# Shaping a minibinder against CicA

The starting design is a helical minibinder of 75 residues, modelled against the CicA protein of an unclassified Prevotella.

Target sequence: MRENLVVFDFDGTLTTSDSFVRFALRSVGKSRFAGAVFRCAPYLAAWKCRLISGGRAKERLFAALYAGHSREWLLENGRDFARDIARLERPETVKALERHIADGDNVYIVSASLSEWIVPWANTRSVPADHVIATICEINGRGILTGRFASKNCYGAEKVRRLRQVTGDLSKYHITVYGDSKGDRELFAIAQNAIQIKS

Starting binder sequence: GFSDFFDKNFSPEEVRRMARAKFDELRRNNPEFRRRFPDDGEDEIAALFRYNGLEEMLDFPPLVILLIAAFLAFL

Backbone model:
Amino acid sequence: MRENLVVFDFDGTLTTSDSFVRFALRSVGKSRFAGAVFRCAPYLAAWKCRLISGGRAKERLFAALYAGHSREWLLENGRDFARDIARLERPETVKALERHIADGDNVYIVSASLSEWIVPWANTRSVPADHVIATICEINGRGILTGRFASKNCYGAEKVRRLRQVTGDLSKYHITVYGDSKGDRELFAIAQNAIQIKS
Amino acid sequence: GFSDFFDKNFSPEEVRRMARAKFDELRRNNPEFRRRFPDDGEDEIAALFRYNGLEEMLDFPPLVILLIAAFLAFL
């Protein structure tokens, strides 16, 4: 009997909207967010012209918002955000996560968002930090965010690669995936039970 | 100049096209979004702003609104 591996996307699945935008507004405010978006216009244009990937464009927005801040500052904002994330939760999906935890299933969250705000929330739901697979930001020797990612954007096929890296041979598991669609296409393809959020 | 670069890539028409594509994608694939914005005639930029908690930024200068809308469509 294969062990149950249950994978949840975060944004759009456990939450009703994108956590990165919500977190940015909370952490730096409307004016700084608008300024960062303005400074990223060339990277958006490059992405639109297919000169750079979406992950690269996202990295540039992250840099415009957060480069030069300490990682501790980001984590503190993540802990604050986790307390308010209840307004963003999709109740049915969070209840499903809680049921899988209670059933003793092997539960992971796999997300293109950052660990610094997912992990504090995940811990309140008994999902430990090493079961959160997310985009990793780069930190210099002084604990300062450089503005770069230290991993690829954890999106699409990268979600599967990262999951396999952590859990090993996926064929050993009965895999259930909860996702919303586009960034989860490759995860759905490996699942025995793919649950696309519809209501 | 910068003005020419911006007009080529972020004209109101181009940004509206991007925003409409994202709006339609969300309505197909996100039941919460579809429930909240059931009318196909919704203003796509306003809908994307409201869905992402940016409704108070709809009073910002038009250029800022267009760039944010482009980012929301990108995300």

The binder's helices 5 and 6 lie on a largely hydrophobic target surface that includes Phe33, Val37, Phe38 and Leu44. Helices 1 and 2 meet the target near Lys48, while helices 3 and 4 reach its loops around Thr16 and Lys198.

Every structure, gain, loss and unchanged result described here is a computational estimate rather than a measurement. Each step alters the reference, meaning the best design so far, and all substitutions are in the binder.

## Helices 1, 3 and 6

Step 1, N9S, is predicted to impair binding. Binder Asn9 rests against target Lys48, whereas serine only grazes Ala45, Lys48 and Cys49. The shorter side chain probably leaves this patch underfilled, and the starting design remains the reference.

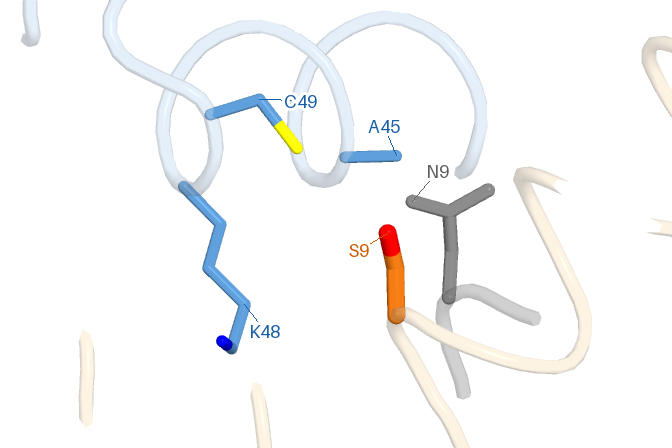
N9S beside target Ala45, Lys48 and Cys49, with the old side chain gray, the new one orange and target residues blue. These views use one predicted model apiece and draw its polar contacts as dashes; the description keeps to bonds found in a majority of the models.

In step 2, V64A + F74L, predicted affinity is much lower, and no reliable bound arrangement emerges. In the reference, Val64 just brushes target Ala34, while Phe74 lies against Leu44, Trp47, Gly54 and Ala57. Both substitutions remove hydrophobic bulk from helix 6, but their effects cannot be separated.

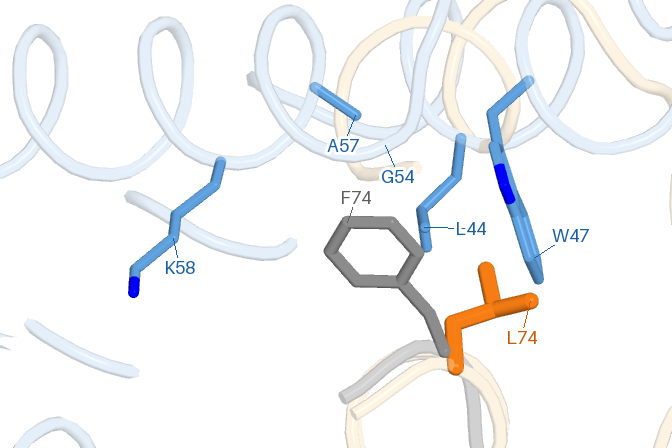
F74L, overlaid on the earlier pose, with target Leu44, Trp47, Gly54, Ala57 and Lys58.

Step 3, N9L + P31S, is predicted to be beneficial. Leu9 extends asparagine's contact with target Lys48 to Ala45 and Cys49, and binder Phe10 also gains contact with Lys48. Where Pro31 leaned on target Lys198 and Ser199, Ser31 hydrogen-bonds to Arg90 and the Lys198 backbone. Unlike proline, serine offers a hydroxyl and a backbone NH. Better packing, added hydrogen bonding or both could explain the gain, and the pair enters the reference.

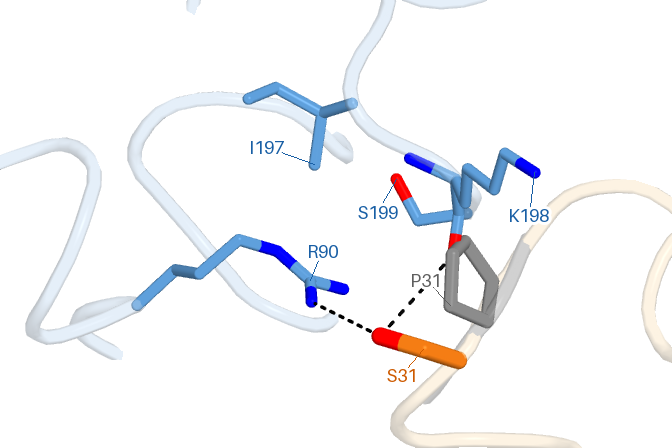
P31S near target Arg90, Ile197, Lys198 and Ser199.

## Helix 5, its loops and the Trp47 patch

Step 4, M18F + M57F, is predicted to be severely damaging and leaves the binder's placement uncertain. Met18 had touched target Lys48, and Met57 had fitted against Lys30, Phe33 and Ala34. A rigid ring may be unable to follow a surface as flexible methionine does, though either site could be responsible.

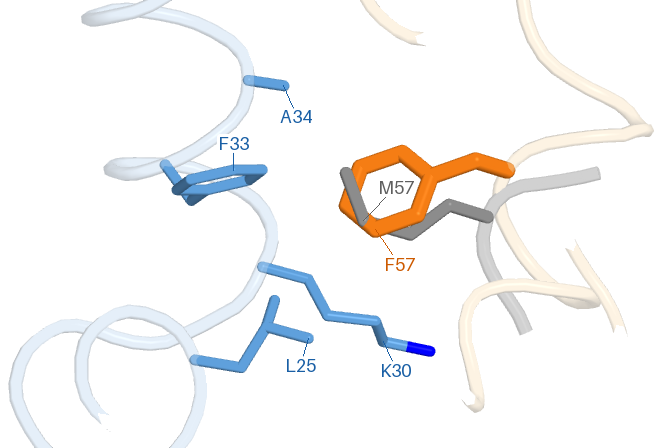
M57F among target Leu25, Lys30, Phe33 and Ala34.

With F60K in step 5, predicted affinity falls sharply, and the complex cannot be modelled with confidence. Phe60, in the loop after helix 5, covers target Lys30 and Ala34. Lysine removes that aromatic cover and would bring a positive charge near Lys30, both plausible penalties.

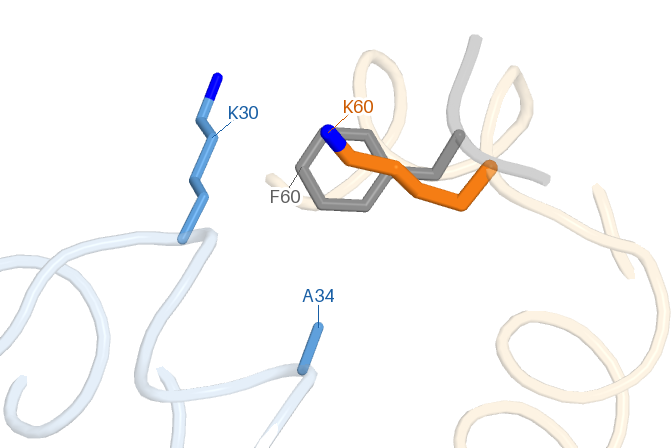
F60K next to target Lys30 and Ala34.

Step 6, F74M, is predicted to improve binding. Methionine keeps the contacts with target Trp47, Gly54 and Ala57 but gives up Leu44. Elsewhere, binder Met18 gains Trp47 and Phe10 loses Lys48. The contacts alone do not explain the gain, although an unbranched, flexible chain may settle more comfortably here. Met74 joins the reference.

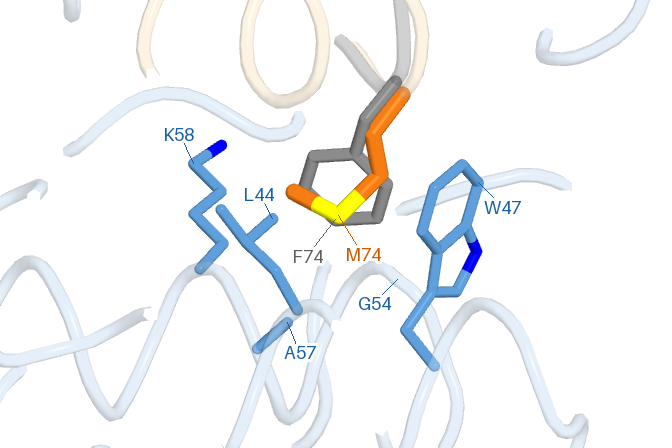
F74M with target Leu44, Trp47, Gly54, Ala57 and Lys58.

Step 7, G53Q + E56W, is predicted to be strongly deleterious, with no dependable binding mode. Gly53, in the loop before helix 5, skims target Arg22 and Leu25, and Glu56 forms a salt bridge with Lys30. Glutamine may crowd the loop, while tryptophan removes the charge pairing.

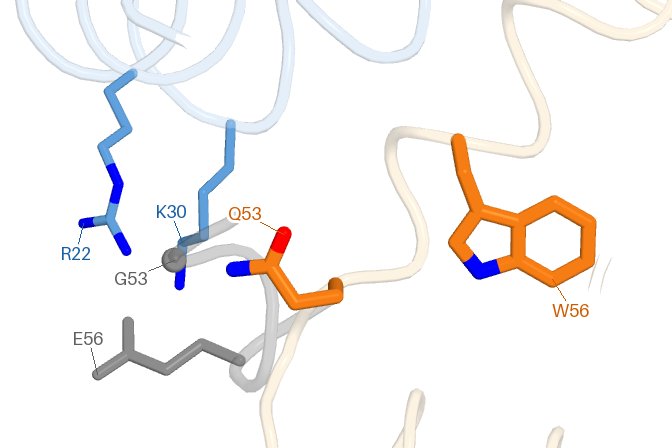
G53Q + E56W, overlaid on the earlier pose, near target Arg22 and Lys30.

Step 8, E56I, is predicted to impair binding greatly, again without a well-defined complex. Here the loss belongs to position 56 alone. Isoleucine cannot pair with target Lys30, and its β-branched shape suits a helix less well than glutamate does, so both charge and local structure may matter.

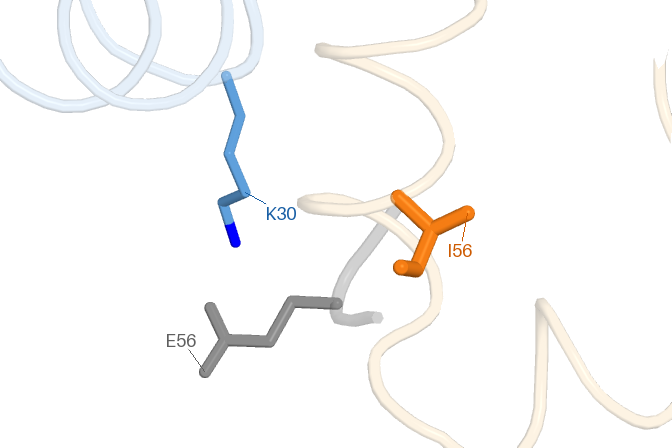
E56I, overlaid on the earlier pose, beside target Lys30.

## The faces of helices 6, 1 and 2

For step 9, V64W + F71S, predicted affinity is far lower and the binder finds no convincing position. Val64 now sits against target Ala34, and Phe71 against Phe20, Leu44 and Leu61. Tryptophan could be too large for the first site, and serine too small and polar for the second.

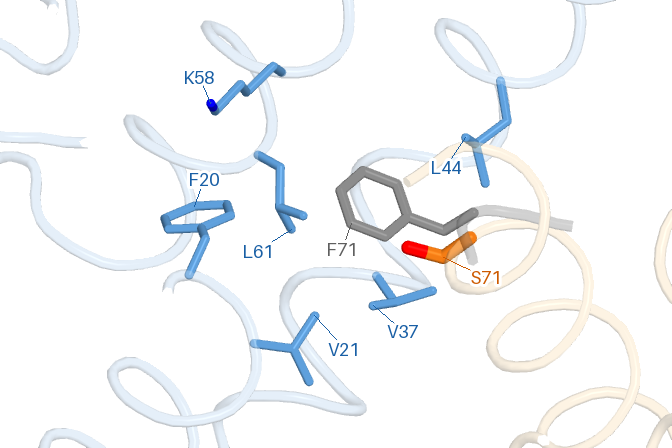
F71S amid target Phe20, Val21, Val37, Leu44, Lys58 and Leu61.

Step 10, F5Y + G53A, is predicted to be highly damaging, and the docking becomes unreliable. Phe5 contacts target Cys49 in the reference, so tyrosine's hydroxyl might be buried without a partner. Alanine might instead strain the loop near target Arg22 and Leu25, since glycine allows unusual backbone angles. Gly53 has not been changed alone, so its role remains unresolved.

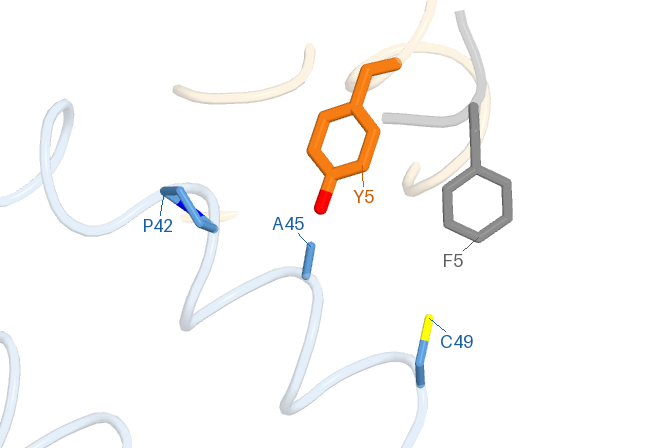
F5Y, overlaid on the earlier pose, with target Pro42, Ala45 and Cys49.

Step 11, M18R + M74Y, is predicted to weaken binding greatly and yields no trustworthy complex. Both methionines had touched target Trp47, with Met18 also against Lys48 and Met74 against Gly54 and Ala57. Arginine could repel Lys48, or tyrosine could overfill the space that methionine occupies.

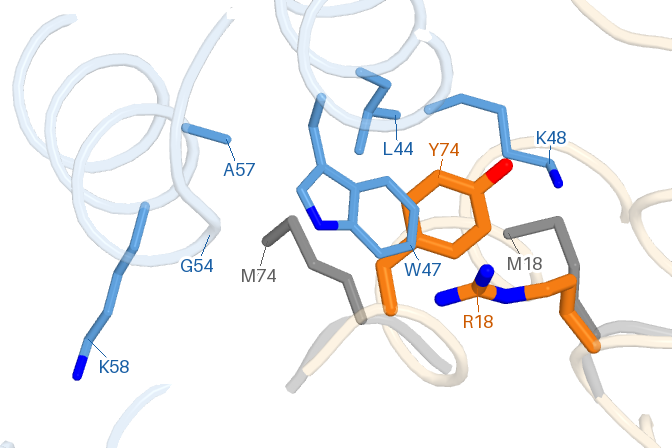
M18R + M74Y, overlaid on the earlier pose, with target Leu44, Trp47, Lys48, Gly54, Ala57 and Lys58.

L9G, in step 12, is predicted to be deleterious. Leucine's packing on target Ala45, Lys48 and Cys49 dwindles to a faint contact with Lys48. Binder Phe6 loses Ala41 and Ala45, although Phe10 regains Lys48. As with serine, too little side chain is a likely cause, and glycine may also loosen helix 1.

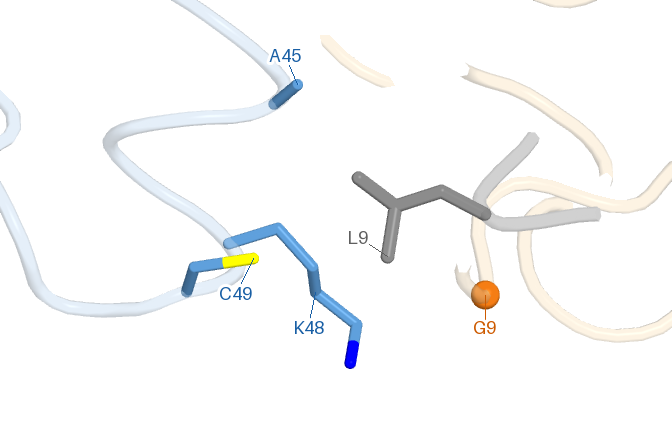
L9G beside target Ala45, Lys48 and Cys49.

## The Thr16 edge and the central surface

Step 13, E32T + E56Y, is predicted to impair binding severely, leaving the orientation unresolved. Glu32 had rested on target Thr16, and Glu56 had paired with Lys30. Both negative charges disappear. The result at step 8 suggests that replacing Glu56 could suffice, so little can be inferred about Thr32.

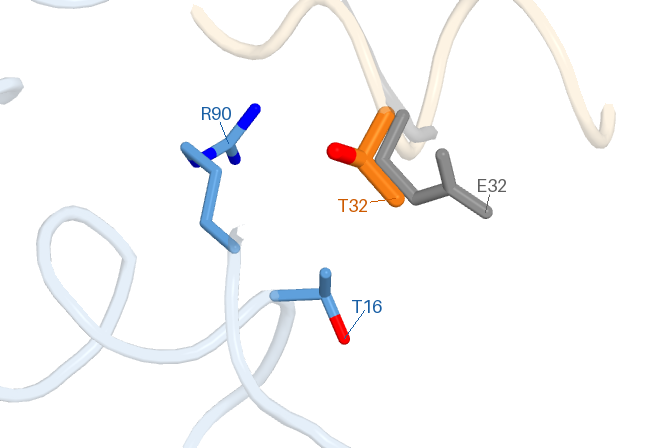
E32T, overlaid on the earlier pose, near target Thr16 and Arg90.

In step 14, F10Q + E32D, predicted affinity is lower. Asp32 preserves the charge and the contact with target Thr16, but Gln10 has no lasting contact where Phe10 covered Leu44 and Ala45. Binder Leu9 also loses Lys48, while helix 6 gains target Phe38, Val21 and Asp18. Losing the ring is the likelier cause, though it is not isolated.

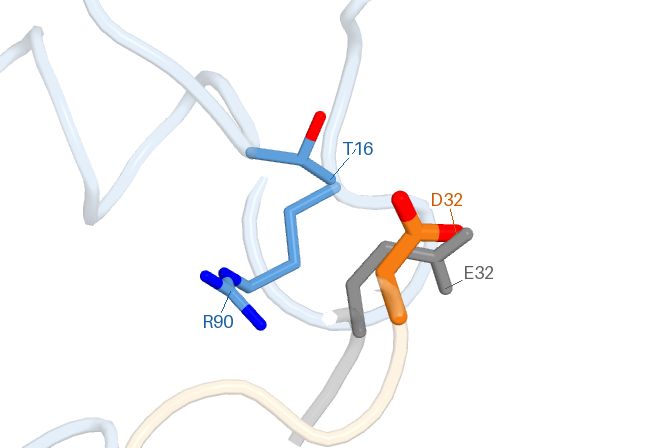
E32D near target Thr16 and Arg90.

Step 15, I68L, is predicted to be neutral. Leucine, an isomer of isoleucine, keeps the contacts with target Phe33 and Val37, and binder Leu63 gains Phe38. Glu56 exchanges its salt bridge for packing on target Leu25 and Lys30, which suggests that the bridge is not its only contribution. The reference keeps Ile68.

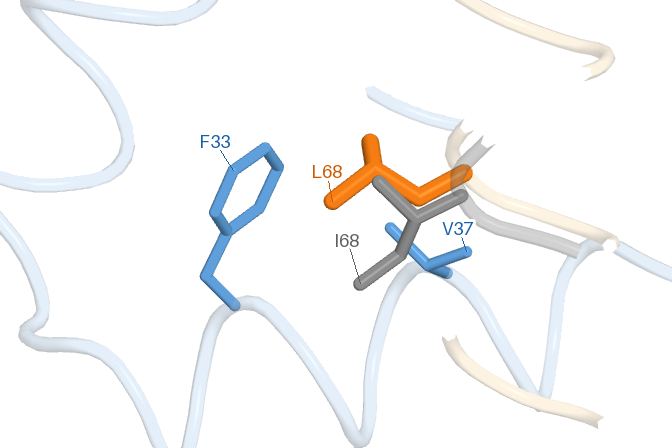
I68L against target Phe33 and Val37.

## The resulting design

The best design carries N9L + P31S + F74M. Its predicted affinity is much higher than that of the starting design, and its interface is modelled with confidence.

Final binder sequence: GFSDFFDKLFSPEEVRRMARAKFDELRRNNSEFRRRFPDDGEDEIAALFRYNGLEEMLDFPPLVILLIAAFLAML

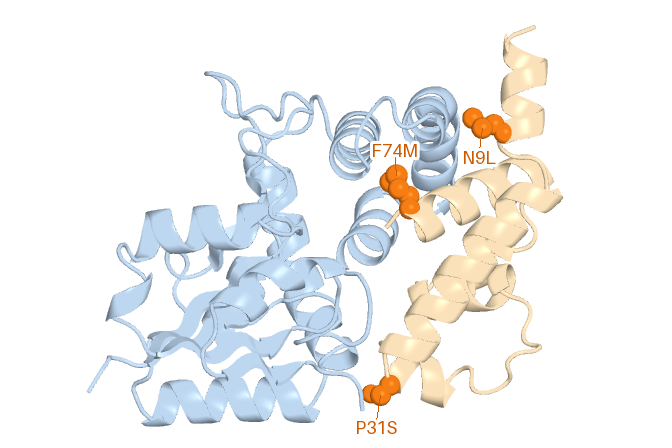
The whole final complex, with the target pale blue, the binder pale orange and the substituted side chains as orange spheres.

## What the predictions favor against CicA

The predictions favor broad hydrophobic cover. Binder Leu54, Met57 and Phe60 lie around target Phe33 and Ala34, and helix 6 continues the surface through Leu67, Ile68 and Phe71. Leucine serves equally well at 68, and methionine is preferred to phenylalanine at 74, beside target Trp47. Around target Ala45, the models favor a substantial nonpolar side chain at 9 and probably an aromatic one at 10.

At the edges, the favored design pairs Glu56 with target Lys30 and Glu14 with Lys48, while Ser31 and Tyr51 hydrogen-bond to the backbones of target Lys198 and Thr16, respectively.

The clearest changes to avoid are serine or glycine at 9, lysine at 60 and a hydrophobic replacement for Glu56. Substitutions at 5, 18, 53, 57, 64 and 71 also warrant caution, although their predicted losses come only from paired changes.